The target was a DUF1795 domain-containing protein from Sphingomonas.

Target sequence: MTQVQGMTMACPDGWLDKSMLVLSAAMPGASRVSPNFVVTRELMPEDLRALAEDALDAFVERQIAQMQTTLPGPVSIARRQAADASALPELRIDWTADSIPLTQWIGYNQASDGTVVIATGTAGRTDFAAVEPVFHAMLRSFRMA

Starting minibinder sequence: HKKELSRRAEKMVRELAEKMVKAPPEEHMRVWFQGVAELVEEFPGVSKHILAPYLYVMFEIHP

Predicted complex (target, then binder):
């Protein structure tokens, strides 16, 4: 397994890791959207941390509501039923950007330091089925220290 | 009003995507990072993981 960019660095005490990662397929699909994978990090909101083991689930529900109010037009969101107790929350989102139908797959993982690491795979709706296994493999290969 | 937030976000994302398209290719990631930061500032109640991929895809599909 090759590390993305081959870089690691320390984040000093009192600094915030605002890093983002973008990986994109070299060629657009039939929909002229290059499948891409974006990783972001966010602090678990203070009011949700009190929920302990339920915090991540509550965070995801809050994000579903935000997507419905932020993304343009009709947004269809399906939350994937966990296959076992260790399965992390995943969402499938269908929406349309400038008349181009999109499908996004989002995985959520909470790190031991309380940050939430969110991976978002995006592809044109007609291309998504072909790339979905790649997104899943990318998420499985993503390691948190 | 949900429609108002979505309209404001769409307008700003389109403006930032246009800025990215006009920039040289070697600048695209820098402009994207800056654009995401501006979106987060303008929409502080909206999670970055929604805004960042939104801007990225709008840039890619810009005519």
């Amino acid at each position: 397994m090759t590390q993305v960019q081959g870089m690691t660095m320390a984040c000093p005490d009192g600094w915030l890791d605002k890093s983002m990662l973008v990986l994109s397929a070299a060629m657009p699909g039939a929909s002229r959207v290059s499948p891409n994978f974006v990783v972001t990090r966010e602090l678990m909101p203070e009011d949700l941390r009190a929920l302990a083991e339920d915090a991540l689930d509550a965070f995801v529900e809050r994000q579903i509501a935000q997507m419905q109010t932020t993304l343009p037009g009709p947004v269809s969101i399906a939350r994937r039923q966990a296959a076992d107790a260790s399965a992390l929350p995943e969402l499938r989102i269908d929406w349309t950007a400038d008349s181009i139908p999109l499908t996004q797959w989002i995985g959520y993982n909470q790190a031991s330091d309380g940050t939430v690491v969110i991976a978002t795979g995006t592809a044109g709706r007609t291309d998504f089925a072909a790339v979905e296994p790649v997104f899943h493999a990318m998420l499985r290969s993503f390691r948190m220290a | 009003h949900k429609k108002e937030l979505s309209r404001r976000a769409e307008k700003m994302v389109r403006e930032l995507a246009e800025k990215m398209v006009k920039a040289p290719p070697e600048e695209h990631m820098r402009v994207w990072f800056q654009g995401v930061a501006e979106l987060v500032e303008e929409f502080p109640g909206v999670s970055k993981h929604i805004l960042a991929p939104y801007l990225y895809v709008m840039f890619e599909i810009h005519p």

Nothing here was measured; all structures and outcomes were computational predictions.

The first candidate, K48R, retained the predicted affinity of the starting design, which served as the template. Lys48, in binder helix 3, had rested against target Met20 and Thr40. Arginine kept both contacts, reached target Lys18 and hydrogen-bonded to the target backbone at Lys18, Ser19 and Arg41. However, the backbone bonds from binder positions 48 and 49 to target Glu42 disappeared, perhaps cancelling the gain. The swap was not kept.

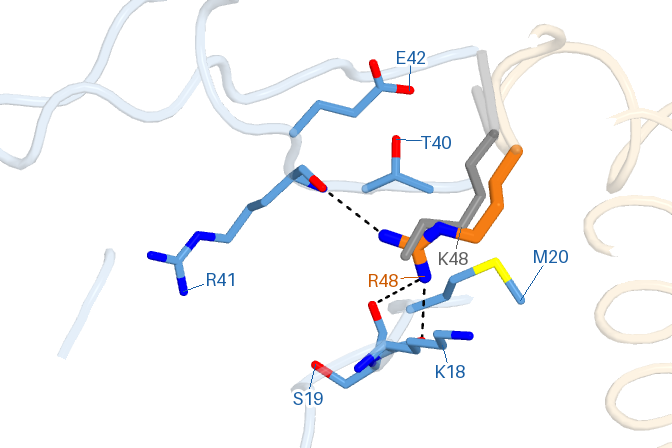
K48R near target Lys18, Ser19, Met20, Thr40, Arg41 and Glu42, with the old side chain gray, the new one orange and target residues blue. Dashes in these pictures mark polar contacts in a single prediction; only those that persist from model to model count as bonds in the text.

The A9Q candidate's predicted affinity for the target was maintained. Ala9, in binder helix 1, had only grazed target Thr70, and the longer glutamine did little more, brushing target Thr69 and Thr70. The position appeared too peripheral for the added amide to matter, and alanine stayed.

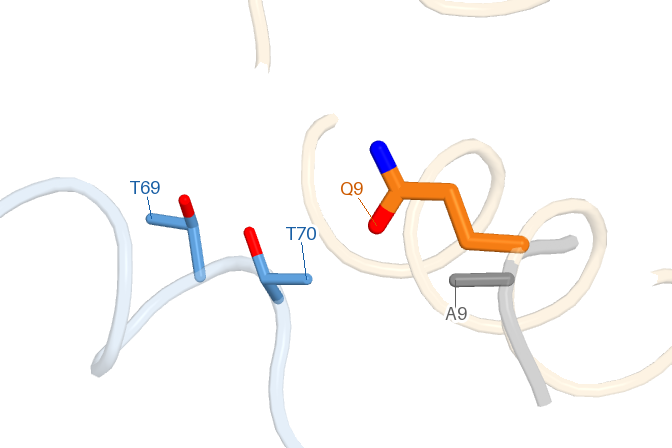
A9Q beside target Thr69 and Thr70.

Against the template, the I50M candidate lost heavily on predicted affinity. Ile50, in binder helix 3, had nestled against target Gln66, Met67 and Thr70, but with methionine no reliable complex was obtained. Since both residues are hydrophobic, the site probably depended on the compact, branched shape of isoleucine.

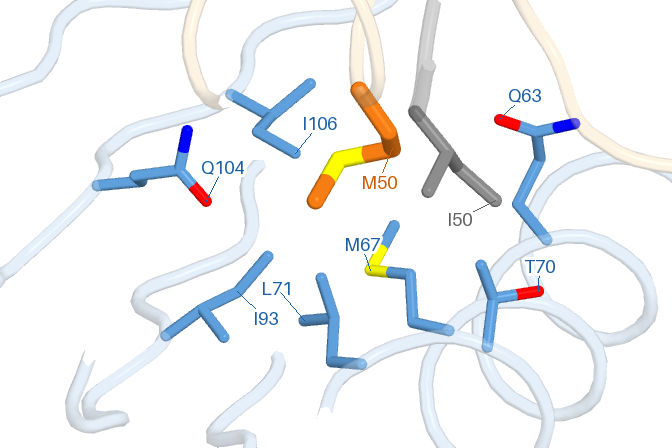
I50M among target Gln63, Met67, Thr70, Leu71 and Ile106.

With L51I, predicted affinity diminished sharply versus the template. Leu51, in binder helix 3, had made only glancing contact with target Thr70, yet its isomer left the binding mode uncertain. That contact did not explain the loss. Branching next to the backbone may have strained the helix or the binder's own packing.

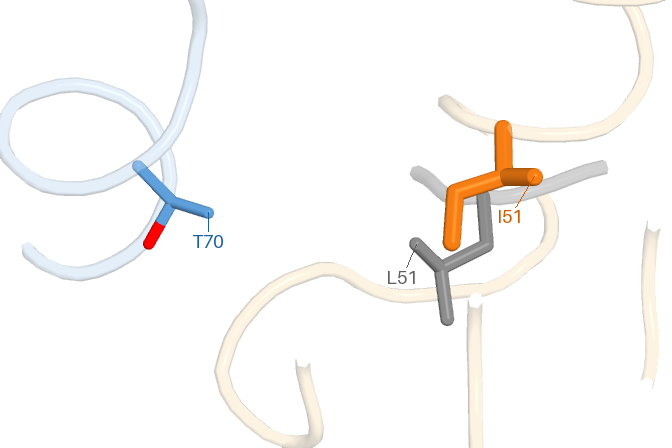
L51I beside target Thr70.

The K48E+V57T candidate's computed affinity decreased greatly. Binder Glu48 formed a salt bridge with target Lys18 but gave up the lysine's contacts with target Met20, Thr40 and Glu42. Further along helix 3, binder Thr57 still met target Leu102 but exchanged target Trp95 for Thr122, bringing a hydroxyl into a largely nonpolar patch. Either swap could have been costly, and neither was tested alone.

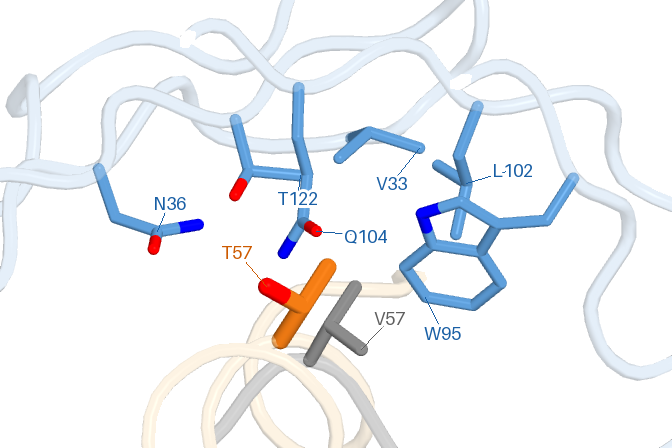
V57T with target Trp95, Leu102, Gln104 and Thr122.

The A52L candidate lost to the template by a wide margin in predicted affinity. Ala52, in binder helix 3, had lain just within reach of target Met20, Val38 and Thr40. The leucine version could not be placed with confidence, suggesting that this gap had room for a methyl group but not for a much larger side chain.

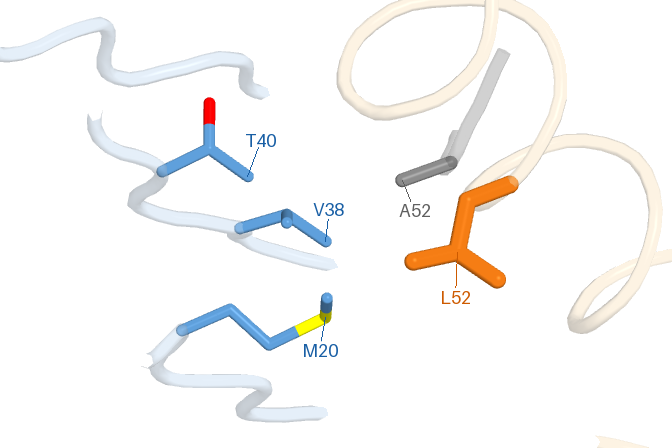
A52L facing target Met20, Val38 and Thr40.

With E60Y, the template's predicted affinity was retained. Glu60, near the end of binder helix 3, had contacted target Val33 and Ser34 and hydrogen-bonded to the latter, whereas tyrosine merely skimmed target Arg32. Those hydrogen bonds apparently contributed little net benefit, as is common where water competes for them. The template was unchanged.

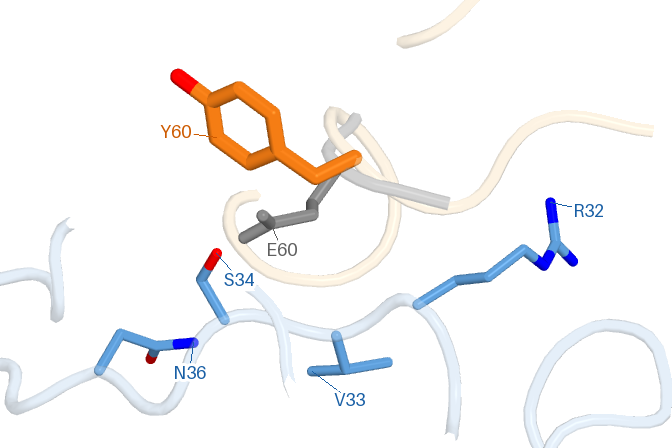
E60Y near target Arg32, Val33, Ser34 and Asn36.

The H49V+E60Y candidate's modelled affinity decreased. His49, in binder helix 3, had touched target Gln63, Met67, Ile106, Tyr108 and Ile118, with a hydrogen bond to Tyr108 and another from its backbone to target Glu42. Valine kept only the contacts with Gln63 and Ile118, while binder Tyr60 again skimmed target Arg32. Because E60Y alone had been neutral, H49V was the likelier cause.

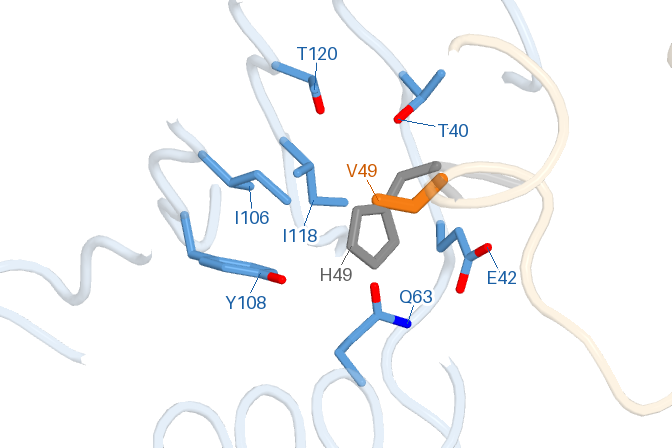
H49V among target Glu42, Gln63, Ile106, Tyr108 and Ile118.

Against the template, the V46Y candidate lost severely on predicted affinity. Val46, in the binder loop preceding helix 3, had leaned on target Thr70. No dependable bound arrangement emerged with tyrosine, whose ring was plausibly too large to fit between this loop and the target helix.

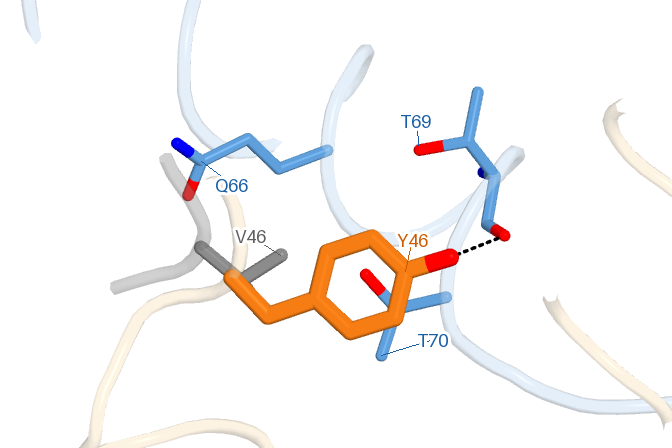
V46Y beside target Gln66, Thr69 and Thr70.

For Y54S, expected affinity diminished greatly versus the template. Tyr54, in binder helix 3, had spread its ring across target Leu71, Pro72 and Trp95. Serine is too short and polar to cover such a hydrophobic patch, which probably explained why the candidate had no well-defined position on the target.

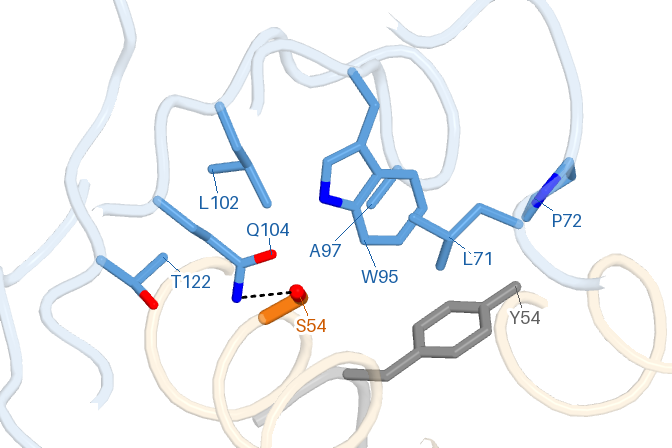
Y54S with target Leu71, Pro72, Trp95 and Leu102.

The V46I candidate's predicted affinity was maintained. Isoleucine sat against target Thr70 as valine had. Taken with V46Y, this suggested that the binder loop accepted one extra carbon on a branched aliphatic side chain, though not a bulky ring. Valine remained in the template.

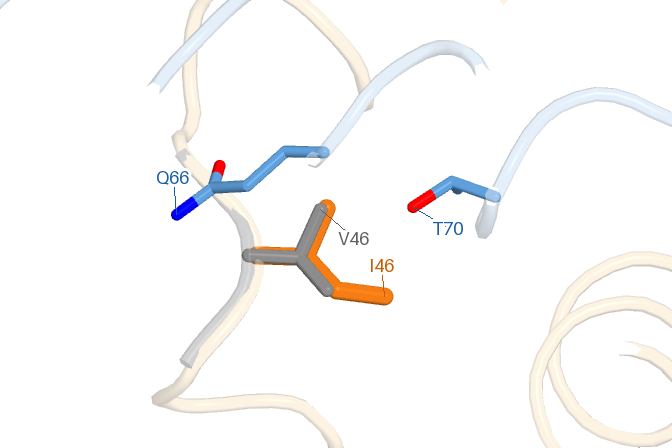
V46I beside target Gln66 and Thr70.

Against the template, the S6L+S47Y candidate lost heavily on computed affinity. Ser6, in binder helix 1, had hydrogen-bonded to the backbone of target Leu71. Binder loop residue Ser47 had bonded to target Glu42 and Gln63 and, through its backbone, to target Gln66. Enlarging both serines gave no credible complex, and their separate effects could not be resolved.

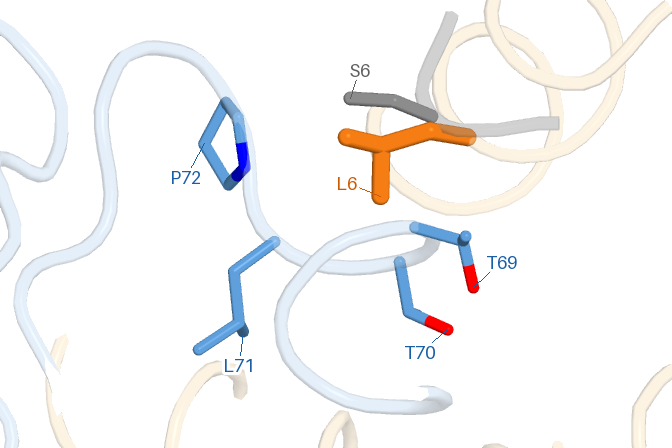
S6L, laid onto the template's pose, near target Thr69, Thr70, Leu71 and Pro72.

With S47H+E60L, predicted affinity fell far below that of the template. The bound structure was too uncertain for new contacts to be assigned. Histidine may have crowded the polar site that binder Ser47 occupied beside target Glu42 and Gln63, while leucine could not reproduce the side-chain bonds from binder Glu60 to target Ser34. The earlier tolerance of E60Y pointed toward position 47, without clearing E60L.

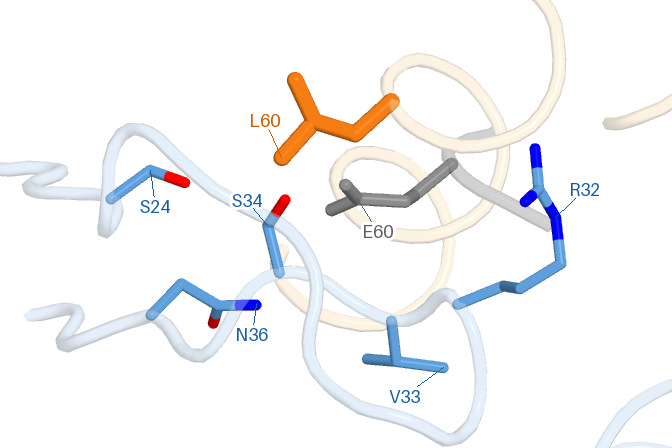
E60L near target Ser24, Arg32, Val33, Ser34 and Asn36.

The K3G candidate's predicted affinity for the target increased. Neither lysine nor glycine made lasting target contact from this position in the binder's N-terminal loop. Nearby, binder Ser6 gained a hydrogen bond to the backbone of target Thr70. A more flexible terminus may have let helix 1 settle differently, although the contacts offered no direct explanation. This candidate became the template.

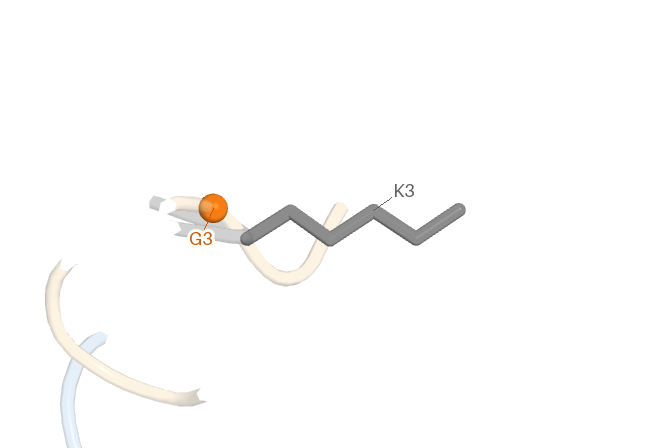
K3G, with no target residue close enough to be drawn.

Against the new template, the E60V candidate won on predicted affinity. In that template's model, binder Glu60 had only brushed target Ser24, Ser34 and Asn36. Valine settled against target Val33 and Ser34, and neighbouring binder Ile61 also reached Val33. A compact nonpolar group seemed to suit this target loop, avoiding the cost of desolvating a charge while making contacts that tyrosine had missed. E60V was carried forward with K3G.

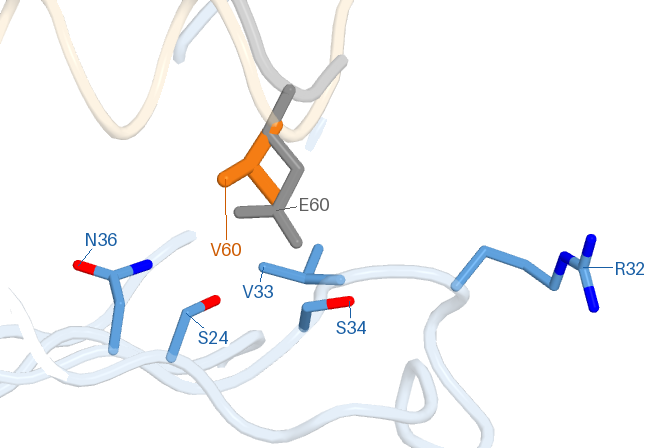
E60V near target Ser24, Arg32, Val33, Ser34 and Asn36.

With F33H, modelled affinity was retained from the template. Phe33, in binder helix 2, had lain against target Met20, and histidine did the same, with no contacts changing elsewhere. A smaller, more polar ring apparently served equally well. The candidate did not replace the template.

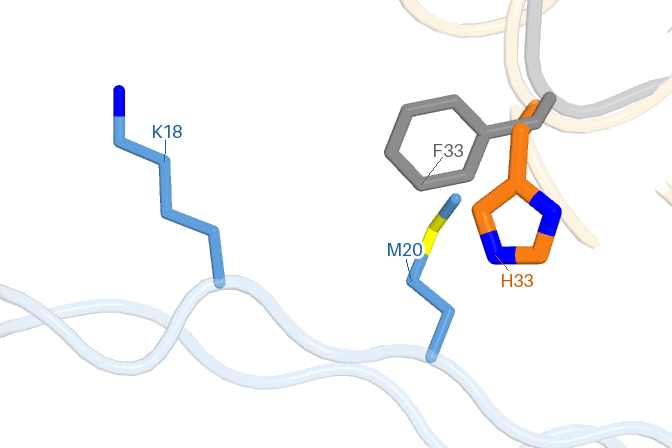
F33H beside target Lys18 and Met20.

The F33H+H49G candidate's predicted affinity increased. Binder His33 again met target Met20. In the current template, binder His49 had contacted target Thr40, Arg41, Glu42 and Ile118, whereas glycine made only a backbone hydrogen bond to Glu42. Its binder neighbours gained, with Ser47 bonding to target Glu42 and Lys48 reaching target Thr40. Since F33H alone had been neutral, the benefit probably came from H49G. Removing the side chain may have let this stretch of backbone seat better, whereas valine had shed contacts while leaving bulk close to the main chain. Both swaps entered the template.

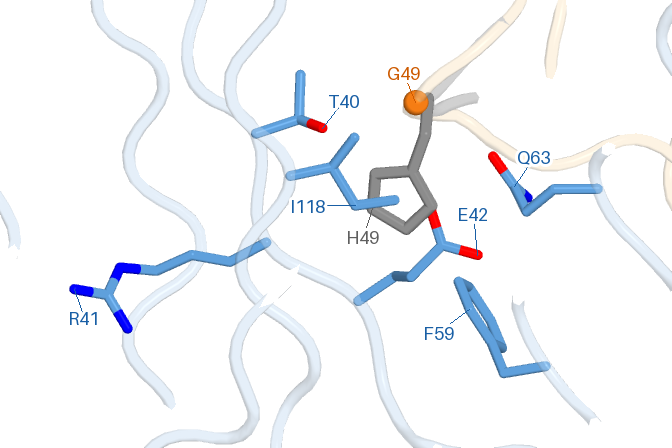
H49G among target Thr40, Arg41, Glu42, Phe59, Gln63 and Ile118.

Against that template, the S47W+K48R candidate lost by a large margin on predicted affinity. Binder Ser47 had bonded to target Glu42, Gln63 and Gln66, and binder Lys48 had engaged target Met20, Thr40, Arg41 and Glu42. No trustworthy complex remained after the swaps. K48R had been neutral on the starting design, so tryptophan was the more likely cause, consistent with the losses in both other candidates bearing a ring at position 47. Neither swap was kept.

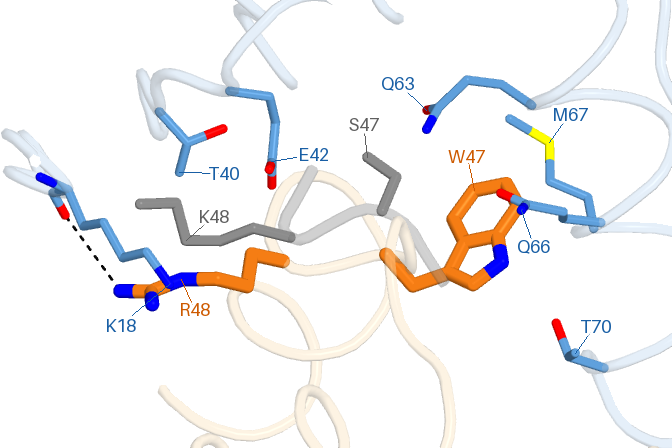
S47W+K48R with target Lys18, Thr40, Glu42, Gln63 and Gln66.

The best design overall carried K3G+F33H+H49G+E60V. Its predicted affinity was far better than that of the starting design, and its interface was modelled with confidence.

Final sequence: HKGELSRRAEKMVRELAEKMVKAPPEEHMRVWHQGVAELVEEFPGVSKGILAPYLYVMFVIHP

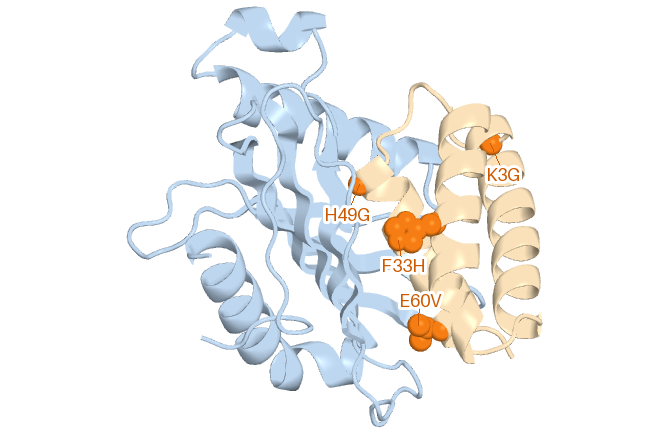
The whole final complex, with the target pale blue, the binder pale orange and the side chains that differ from the start shown as orange spheres.

Overall, the predictions favored a binder that presented closely fitted hydrophobic side chains along helix 3. The clearest requirements were branched Ile50 against target Met67 and Thr70, and aromatic Tyr54 over target Leu71, Pro72 and Trp95. Binder Val57 extended this surface onto target Trp95 and Leu102, and a compact valine was preferred at position 60, beside target Val33. Binder Pro53, Tyr56 and Ile61 also contributed contacts, as did Met29, Trp32 and Val36 of helix 2 around target Met20 and Val22, although none was varied. Either phenylalanine or histidine sufficed at binder position 33.

Around the start of helix 3, the predictions favored mostly small residues that left the binder backbone free to bond with target Glu42 and Gln66. This meant valine or isoleucine at binder position 46, serine at 47 and glycine at 49, with a long, positively charged side chain at 48 lying against target Met20 and Thr40. Glycine was also preferred at binder position 3, apparently for indirect reasons.

The predictions disfavored rings at binder position 46 and probably 47, valine at 49, methionine at 50, isoleucine at 51, leucine at 52, serine at 54 and the K48E+V57T pair. Shape appeared to matter more than size or extra hydrogen bonds, since every candidate with improved predicted affinity had made a side chain smaller.